# Tuning a nanobody against a Pithovirus methyltransferase

We start with a nanobody (VHH) modelled against a methyltransferase from Pithovirus LCPAC404, possibly just one domain of that protein. Every structure and binding outcome here comes from computation, and none has been measured.

Target sequence: MFTEDWYPNDQIINLVNLLQKTTDLSGAIIEIGCWEGKSTTYLAKGAYPETVICNDTWLGNVAESQISGQEHITEKLLRERDVYKCFLENMKKETQNNFLVVKEDCLKWLPTLKTPVKFCHIDASHEYESVNATIKLLLPLMVKGGILCGDDFLNSNMGRSDLHGGVERAVRENLPGFNHINNLWYWKKT

Starting nanobody: QVQLQESGGGLVQAGGSLRLSCAASGRLSDGSRVGWYRQAPGKERELVATIYVLDITEYADSVRGRFTIARDNAKNTVYLQMNSLNPEDTAVYYCNAVRFDFFEGKENTYWGQGTQVTVSS

Residues are numbered sequentially along each chain, so the nanobody's numbers follow no antibody scheme. The binder sits on the target with two loops. In CDR2, Y52, V53, L54 and I56 cover a largely helical patch made of the target's P8, I13, V16, N17, Y42, K45 and G46. In CDR3, F100 touches the target's I181, while F102 and F103 lie across a surface formed by the helix running through N14 to K21 and the strand residues I147, I181, Y186 and K188.

## I56V+T57M

In CDR2, the binder's I56 rests against the target's P8 and Y42, and T57 makes no lasting contact. Does I56V+T57M favour binding or disfavour it?

It is predicted to disfavour it heavily, and the model cannot place the variant with confidence. Valine is one carbon shorter than isoleucine and may reach the target less well, but the methionine could also be responsible.

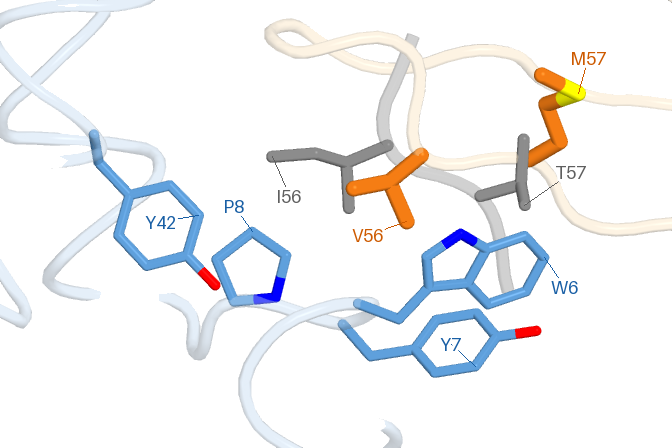
I56V+T57M near the target's W6, Y7, P8 and Y42, with old side chains in gray, new ones in orange and target residues in blue. Only one of the repeated predictions is pictured each time, with dashes for its possible hydrogen bonds; some don't hold up in repeat predictions, and the text doesn't count them.

## I56V+T57K

The same I56, lying against the target's P8 and Y42, again becomes valine, and the uninvolved T57 now becomes lysine. Does binding go up, go down or stay flat?

Predicted binding goes far down, again without a reliable pose. The shared valine is a natural suspect, yet both variants also lose T57, so we cannot separate the two causes.

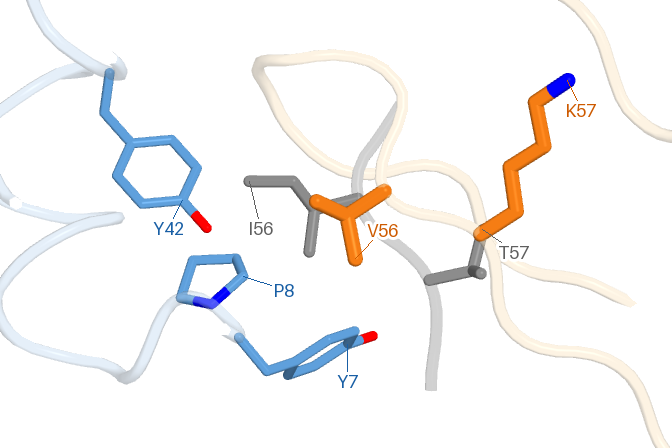
I56V+T57K near the target's Y7, P8 and Y42.

## F102G

The binder's F102, in CDR3, touches the target's N14, N17, L18, K21, I181 and Y186, and its backbone hydrogen-bonds to Y186. With glycine here, does the nanobody gain or lose affinity?

It is predicted to lose a great deal, and no convincing complex forms in the model. Glycine removes the ring that bridges helix and strands and makes the loop more flexible, so this ring is probably an anchor.

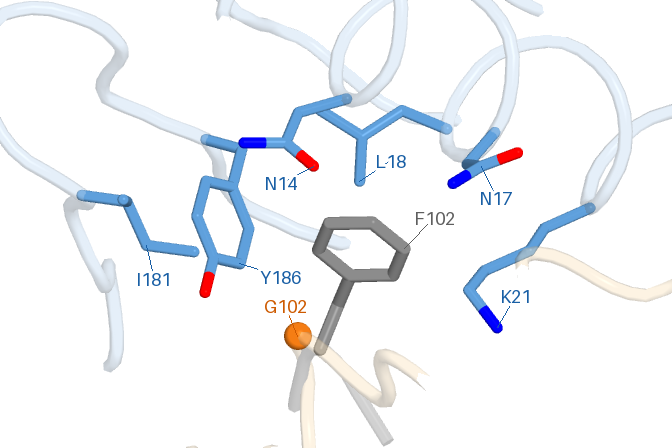
F102G among the target's N14, N17, L18, K21, I181 and Y186.

## G105Q

Further along CDR3, the binder's G105 has no persistent contact with the target. Is G105Q an upgrade?

Yes, a predicted upgrade, and we carry it forward. Q105 lies against the target's N179 and hydrogen-bonds to Y186 and the backbone of H180. Glutamine's amide can both donate and accept hydrogen bonds, and it likely helps by reaching polar groups that glycine left unused.

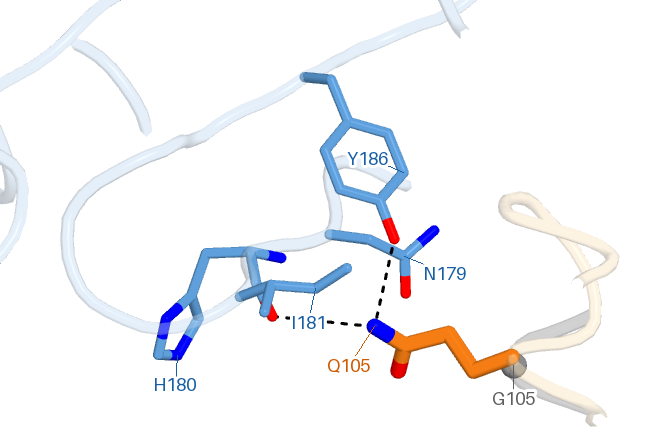
G105Q beside the target's N179, H180, I181 and Y186.

## F102Y

The binder's F102 spans the target's N14, N17, L18, K21, I181 and Y186, and tyrosine adds a hydroxyl to its ring. Does that affect how the nanobody binds?

It seems to: predicted binding improves, and this becomes the best design so far. Y102 keeps those contacts and the backbone bond to Y186, and adds hydrogen bonds to the target's N14 and N17. The likely advantage is that the ring still fits while its hydroxyl finds polar partners.

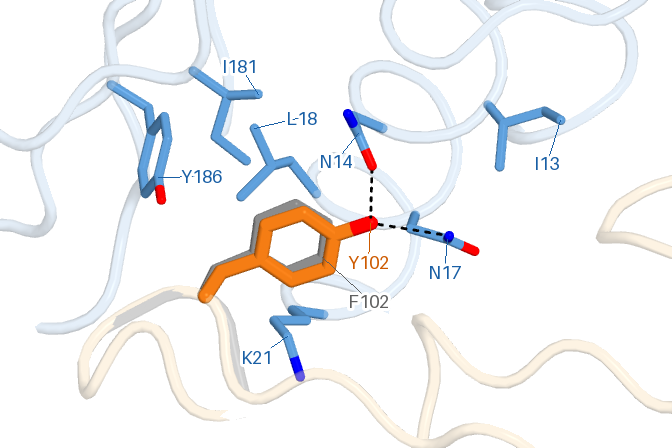
F102Y with the target's N14, N17, L18, K21, I181 and Y186.

## F103W

Next door, the binder's F103 now contacts the target's L18, I147, Y186 and K188. Does the larger ring of tryptophan favour binding or disfavour it?

Neither, the prediction suggests, so F103 stays. W103 holds on to the target's L18, I147 and K188 and gains a backbone hydrogen bond to N179, but loses touch with Y186. The gain and the loss may roughly cancel.

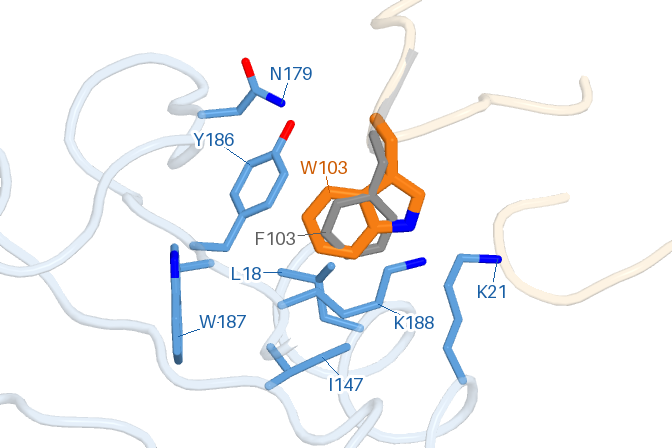
F103W near the target's L18, I147, N179, Y186 and K188.

## Y102W

The binder's Y102 nestles between helix and strands, hydrogen-bonding to the target's N14 and N17. With tryptophan in its place, is binding up, down or flat?

Sharply down, by prediction. W102 touches the same target residues and keeps the backbone bond to Y186, but the bonds to both asparagines disappear. Phenylalanine managed without them, so the bulkier double ring may also fit less comfortably.

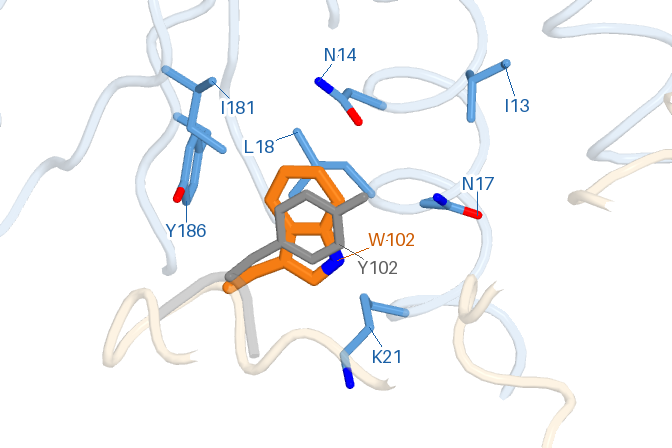
Y102W among the target's N14, N17, L18, K21, I181 and Y186.

## F103L

The binder's F103 lies against the target's L18, I147, Y186 and K188. Leucine is also hydrophobic, but smaller and not aromatic. Does F103L gain or lose affinity relative to the best design so far?

Its computed affinity falls steeply, and its placement becomes uncertain. Since tryptophan is tolerated here, the site seems to need a broad, flat ring, with hydrophobicity alone falling short.

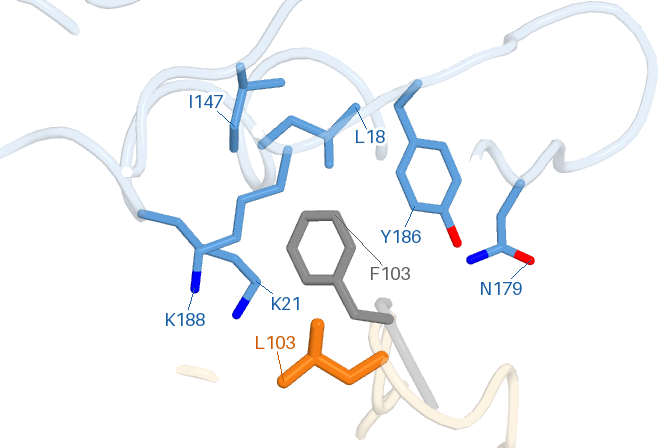
F103L near the target's L18, I147, Y186 and K188.

## S32N+R33G

In CDR1, neither S32 nor R33 of the binder touches the target consistently. Is S32N+R33G an upgrade?

Yes, the model rates it an upgrade, and both mutations are kept. N32 and G33 also stay clear of the target, so contacts do not explain the gain. A change in loop shape or charge might, and we cannot tell which mutation matters.

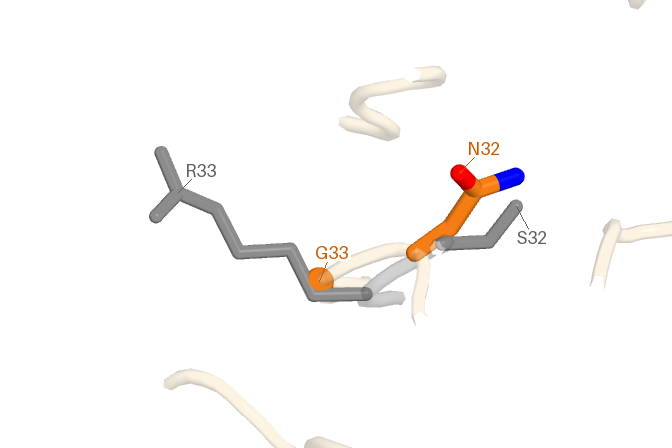
S32N+R33G, with no target residue close enough to be drawn.

## Y52F

In CDR2, the binder's Y52 leans on the target's I13. Does removing its hydroxyl with Y52F affect binding?

It doesn't appear to in the prediction, and Y52 remains. F52 meets the same isoleucine, which suggests that the ring supplies this nonpolar contact and the hydroxyl adds little.

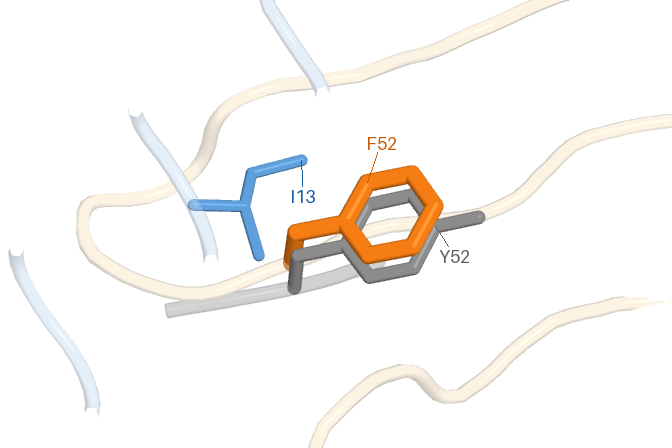
Y52F against the target's I13.

## Y102W on the S32N+R33G background

With CDR1 altered, the binder's Y102 still hydrogen-bonds to the target's N14 and N17 and touches L18, I181 and Y186. Does tryptophan favour binding or disfavour it in this setting?

The model says it disfavours it, though less severely than before. W102 again preserves the packing and the backbone bond while losing the bonds to the asparagines. Seeing this in two backgrounds strengthens the case that those bonds matter.

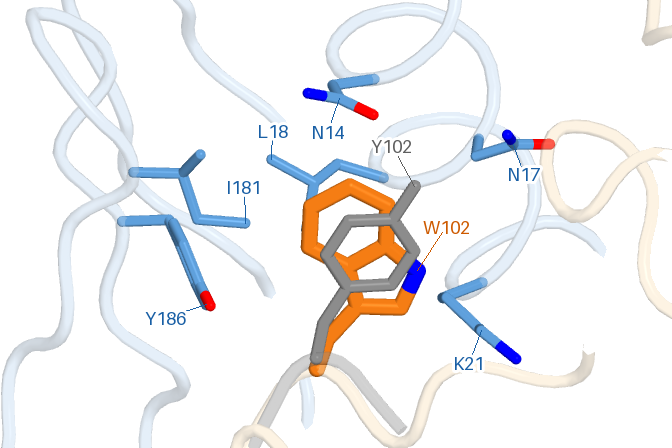
Y102W with the target's N14, N17, L18, I181 and Y186.

## I56R+F103Y

The binder's I56 now touches the target's I13, and F103 touches I147, Y186 and K188. Does I56R+F103Y send binding up or down, or leave it flat?

Far down in the model, which finds no trustworthy pose. Arginine brings a charge to a nonpolar contact, and tyrosine brings a hydroxyl to a largely hydrophobic one. Either could be costly, and neither is tested alone.

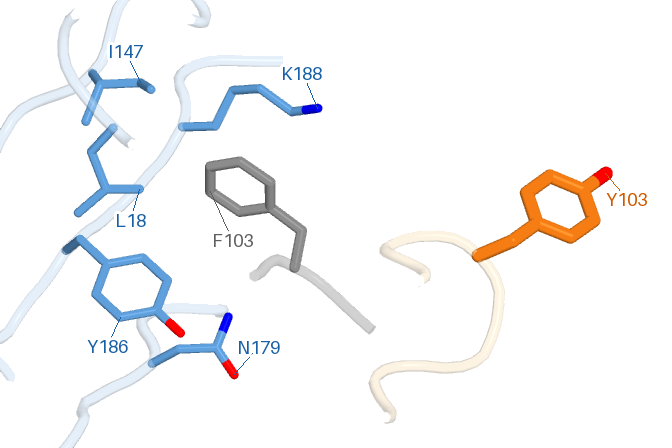
F103Y, with the variant laid onto the earlier design's pose, near the target's L18, I147, N179, Y186 and K188.

## G31I+F103W

In CDR1, the binder's G31 only grazes the target's N17, while in CDR3 F103 sits against I147, Y186 and K188. Does G31I+F103W gain or lose affinity?

It gains predicted affinity, and both mutations join the best design so far. W103 contacts the target's L18, I147, Y186, W187 and K188 and makes a backbone hydrogen bond to N179. I31 has no regular contact, but its neighbour D30 now forms a salt bridge with the target's K21.

Replacing a flexible glycine may help position D30, and tryptophan may fill its site better in this setting. F103W alone made little difference in an earlier background, so the credit belongs to the pair.

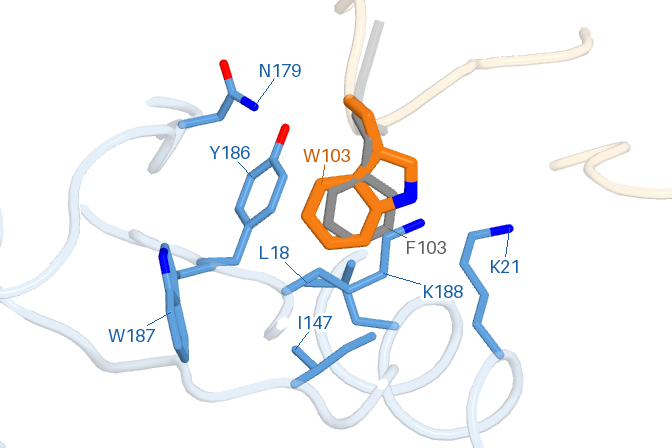
F103W among the target's L18, I147, N179, Y186, W187 and K188.

## D30L+V53I

The binder's D30 pairs with the target's K21, and V53, in CDR2, touches I13 and V16. Is D30L+V53I an upgrade?

No, it is a predicted downgrade. L30 drops out of contact, while I53 extends its reach to the target's N17 and Q20, and the pose shifts. The lost salt bridge may be the cost, or the larger side chain may push the binder out of position. Touching more residues need not mean fitting better.

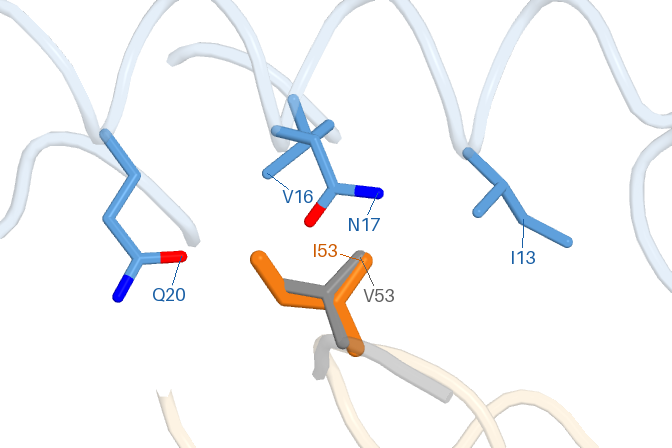
V53I beside the target's I13, V16, N17 and Q20.

## Y102L

The binder's Y102 hydrogen-bonds to the target's N14 and N17 and meets L18, K21, I181 and Y186. Does swapping it for leucine affect binding?

It seems to: modelled binding weakens. L102 keeps the backbone bond to Y186, but loses both bonds to the asparagines and no longer reaches K21 or I181. The binder's Q105 also loses its packing against the target's N179. Leucine probably fills only part of the space and offers nothing to its polar rim.

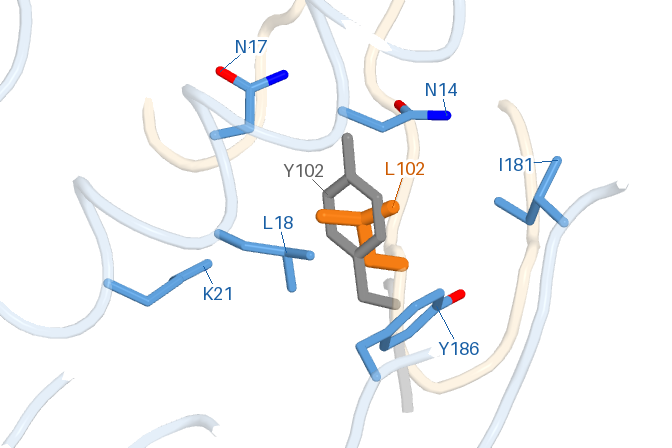
Y102L among the target's N14, N17, L18, K21, I181 and Y186.

## L54F+Y102D

In CDR2, the binder's L54 fits against the target's V16, Y42, K45 and G46, while Y102 bridges helix and strands and bonds to N14 and N17. Does L54F+Y102D favour binding or disfavour it?

It strongly disfavours predicted binding. F54 retains only the target's V16 and G46. D102 gains a salt bridge with K21 but gives up N14, N17 and I181. Elsewhere, the binder's V53 parts from the target's I13, and W103 from L18. The new charge pair apparently cannot repay so much lost contact, though we cannot divide the blame between the mutations.

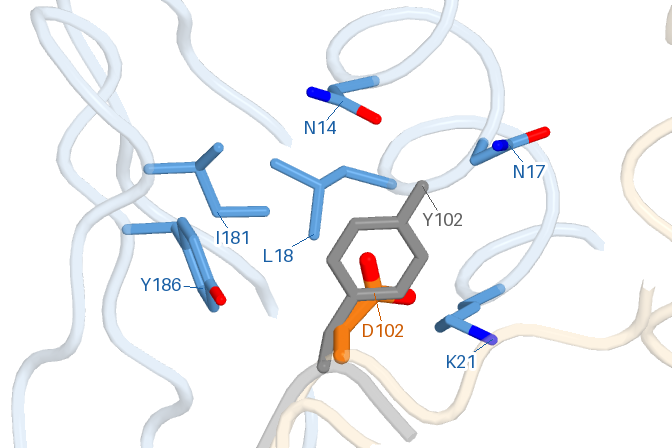
Y102D near the target's N14, N17, L18, K21, I181 and Y186.

## V53P

The binder's V53 sits against I13 and V16 on the target's helix. With proline here, is binding up, down or flat?

The prediction is down, by a wide margin. P53 merely brushes the target's V16, N17 and Q20, and leaves I13. Proline restricts the backbone and lacks an amide hydrogen, so it may distort CDR2 as well as remove valine's snug contact.

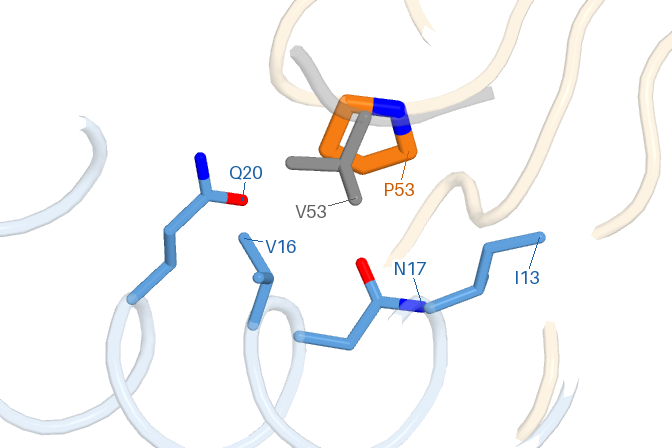
V53P beside the target's I13, V16, N17 and Q20.

## The resulting design

The best design overall carries G31I+S32N+R33G+F102Y+F103W+G105Q. Its predicted binding is far better than that of the starting nanobody, and its interface is modelled with confidence.

Final nanobody: QVQLQESGGGLVQAGGSLRLSCAASGRLSDINGVGWYRQAPGKERELVATIYVLDITEYADSVRGRFTIARDNAKNTVYLQMNSLNPEDTAVYYCNAVRFDYWEQKENTYWGQGTQVTVSS

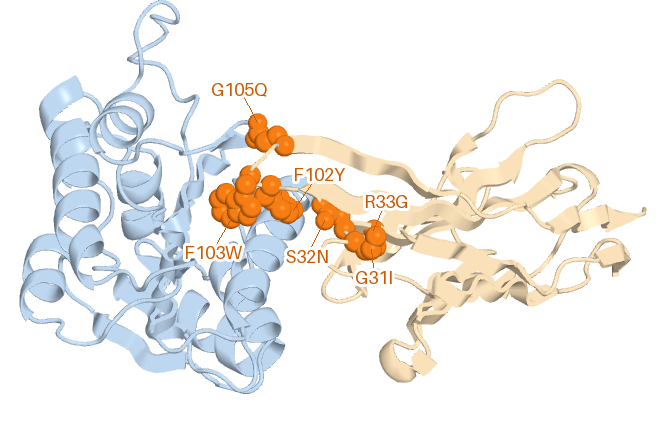
The whole final complex, with the target in pale blue, the binder in pale orange and the side chains that differ from the start as orange spheres.

## What does this target want from a binder?

The predictions favour a pair of aromatic residues in CDR3. At binder position 102, tyrosine does best, covering the target's L18, I181 and Y186 while hydrogen-bonding to N14 and N17. Position 103 appears to need a broad ring against the target's L18, I147 and K188, either phenylalanine or tryptophan, with tryptophan kept alongside I31. Glutamine at 105 adds hydrogen bonds to the target's Y186 and H180 backbone. F100 covers the target's I181 but is never varied.

In CDR2, the predictions favour keeping the nonpolar patch: tyrosine or phenylalanine at 52, with V53, L54 and I56 facing the target's I13, V16 and Y42. In CDR1, they favour I31, N32 and G33, none of which binds the target directly, in a design where D30 pairs with the target's K21.

They argue against glycine, leucine or tryptophan at binder position 102, leucine at 103 and proline at 53. The combinations I56V+T57M, I56V+T57K, I56R+F103Y, D30L+V53I and L54F+Y102D are also predicted to weaken binding, although the evidence there applies only to each pair as a whole.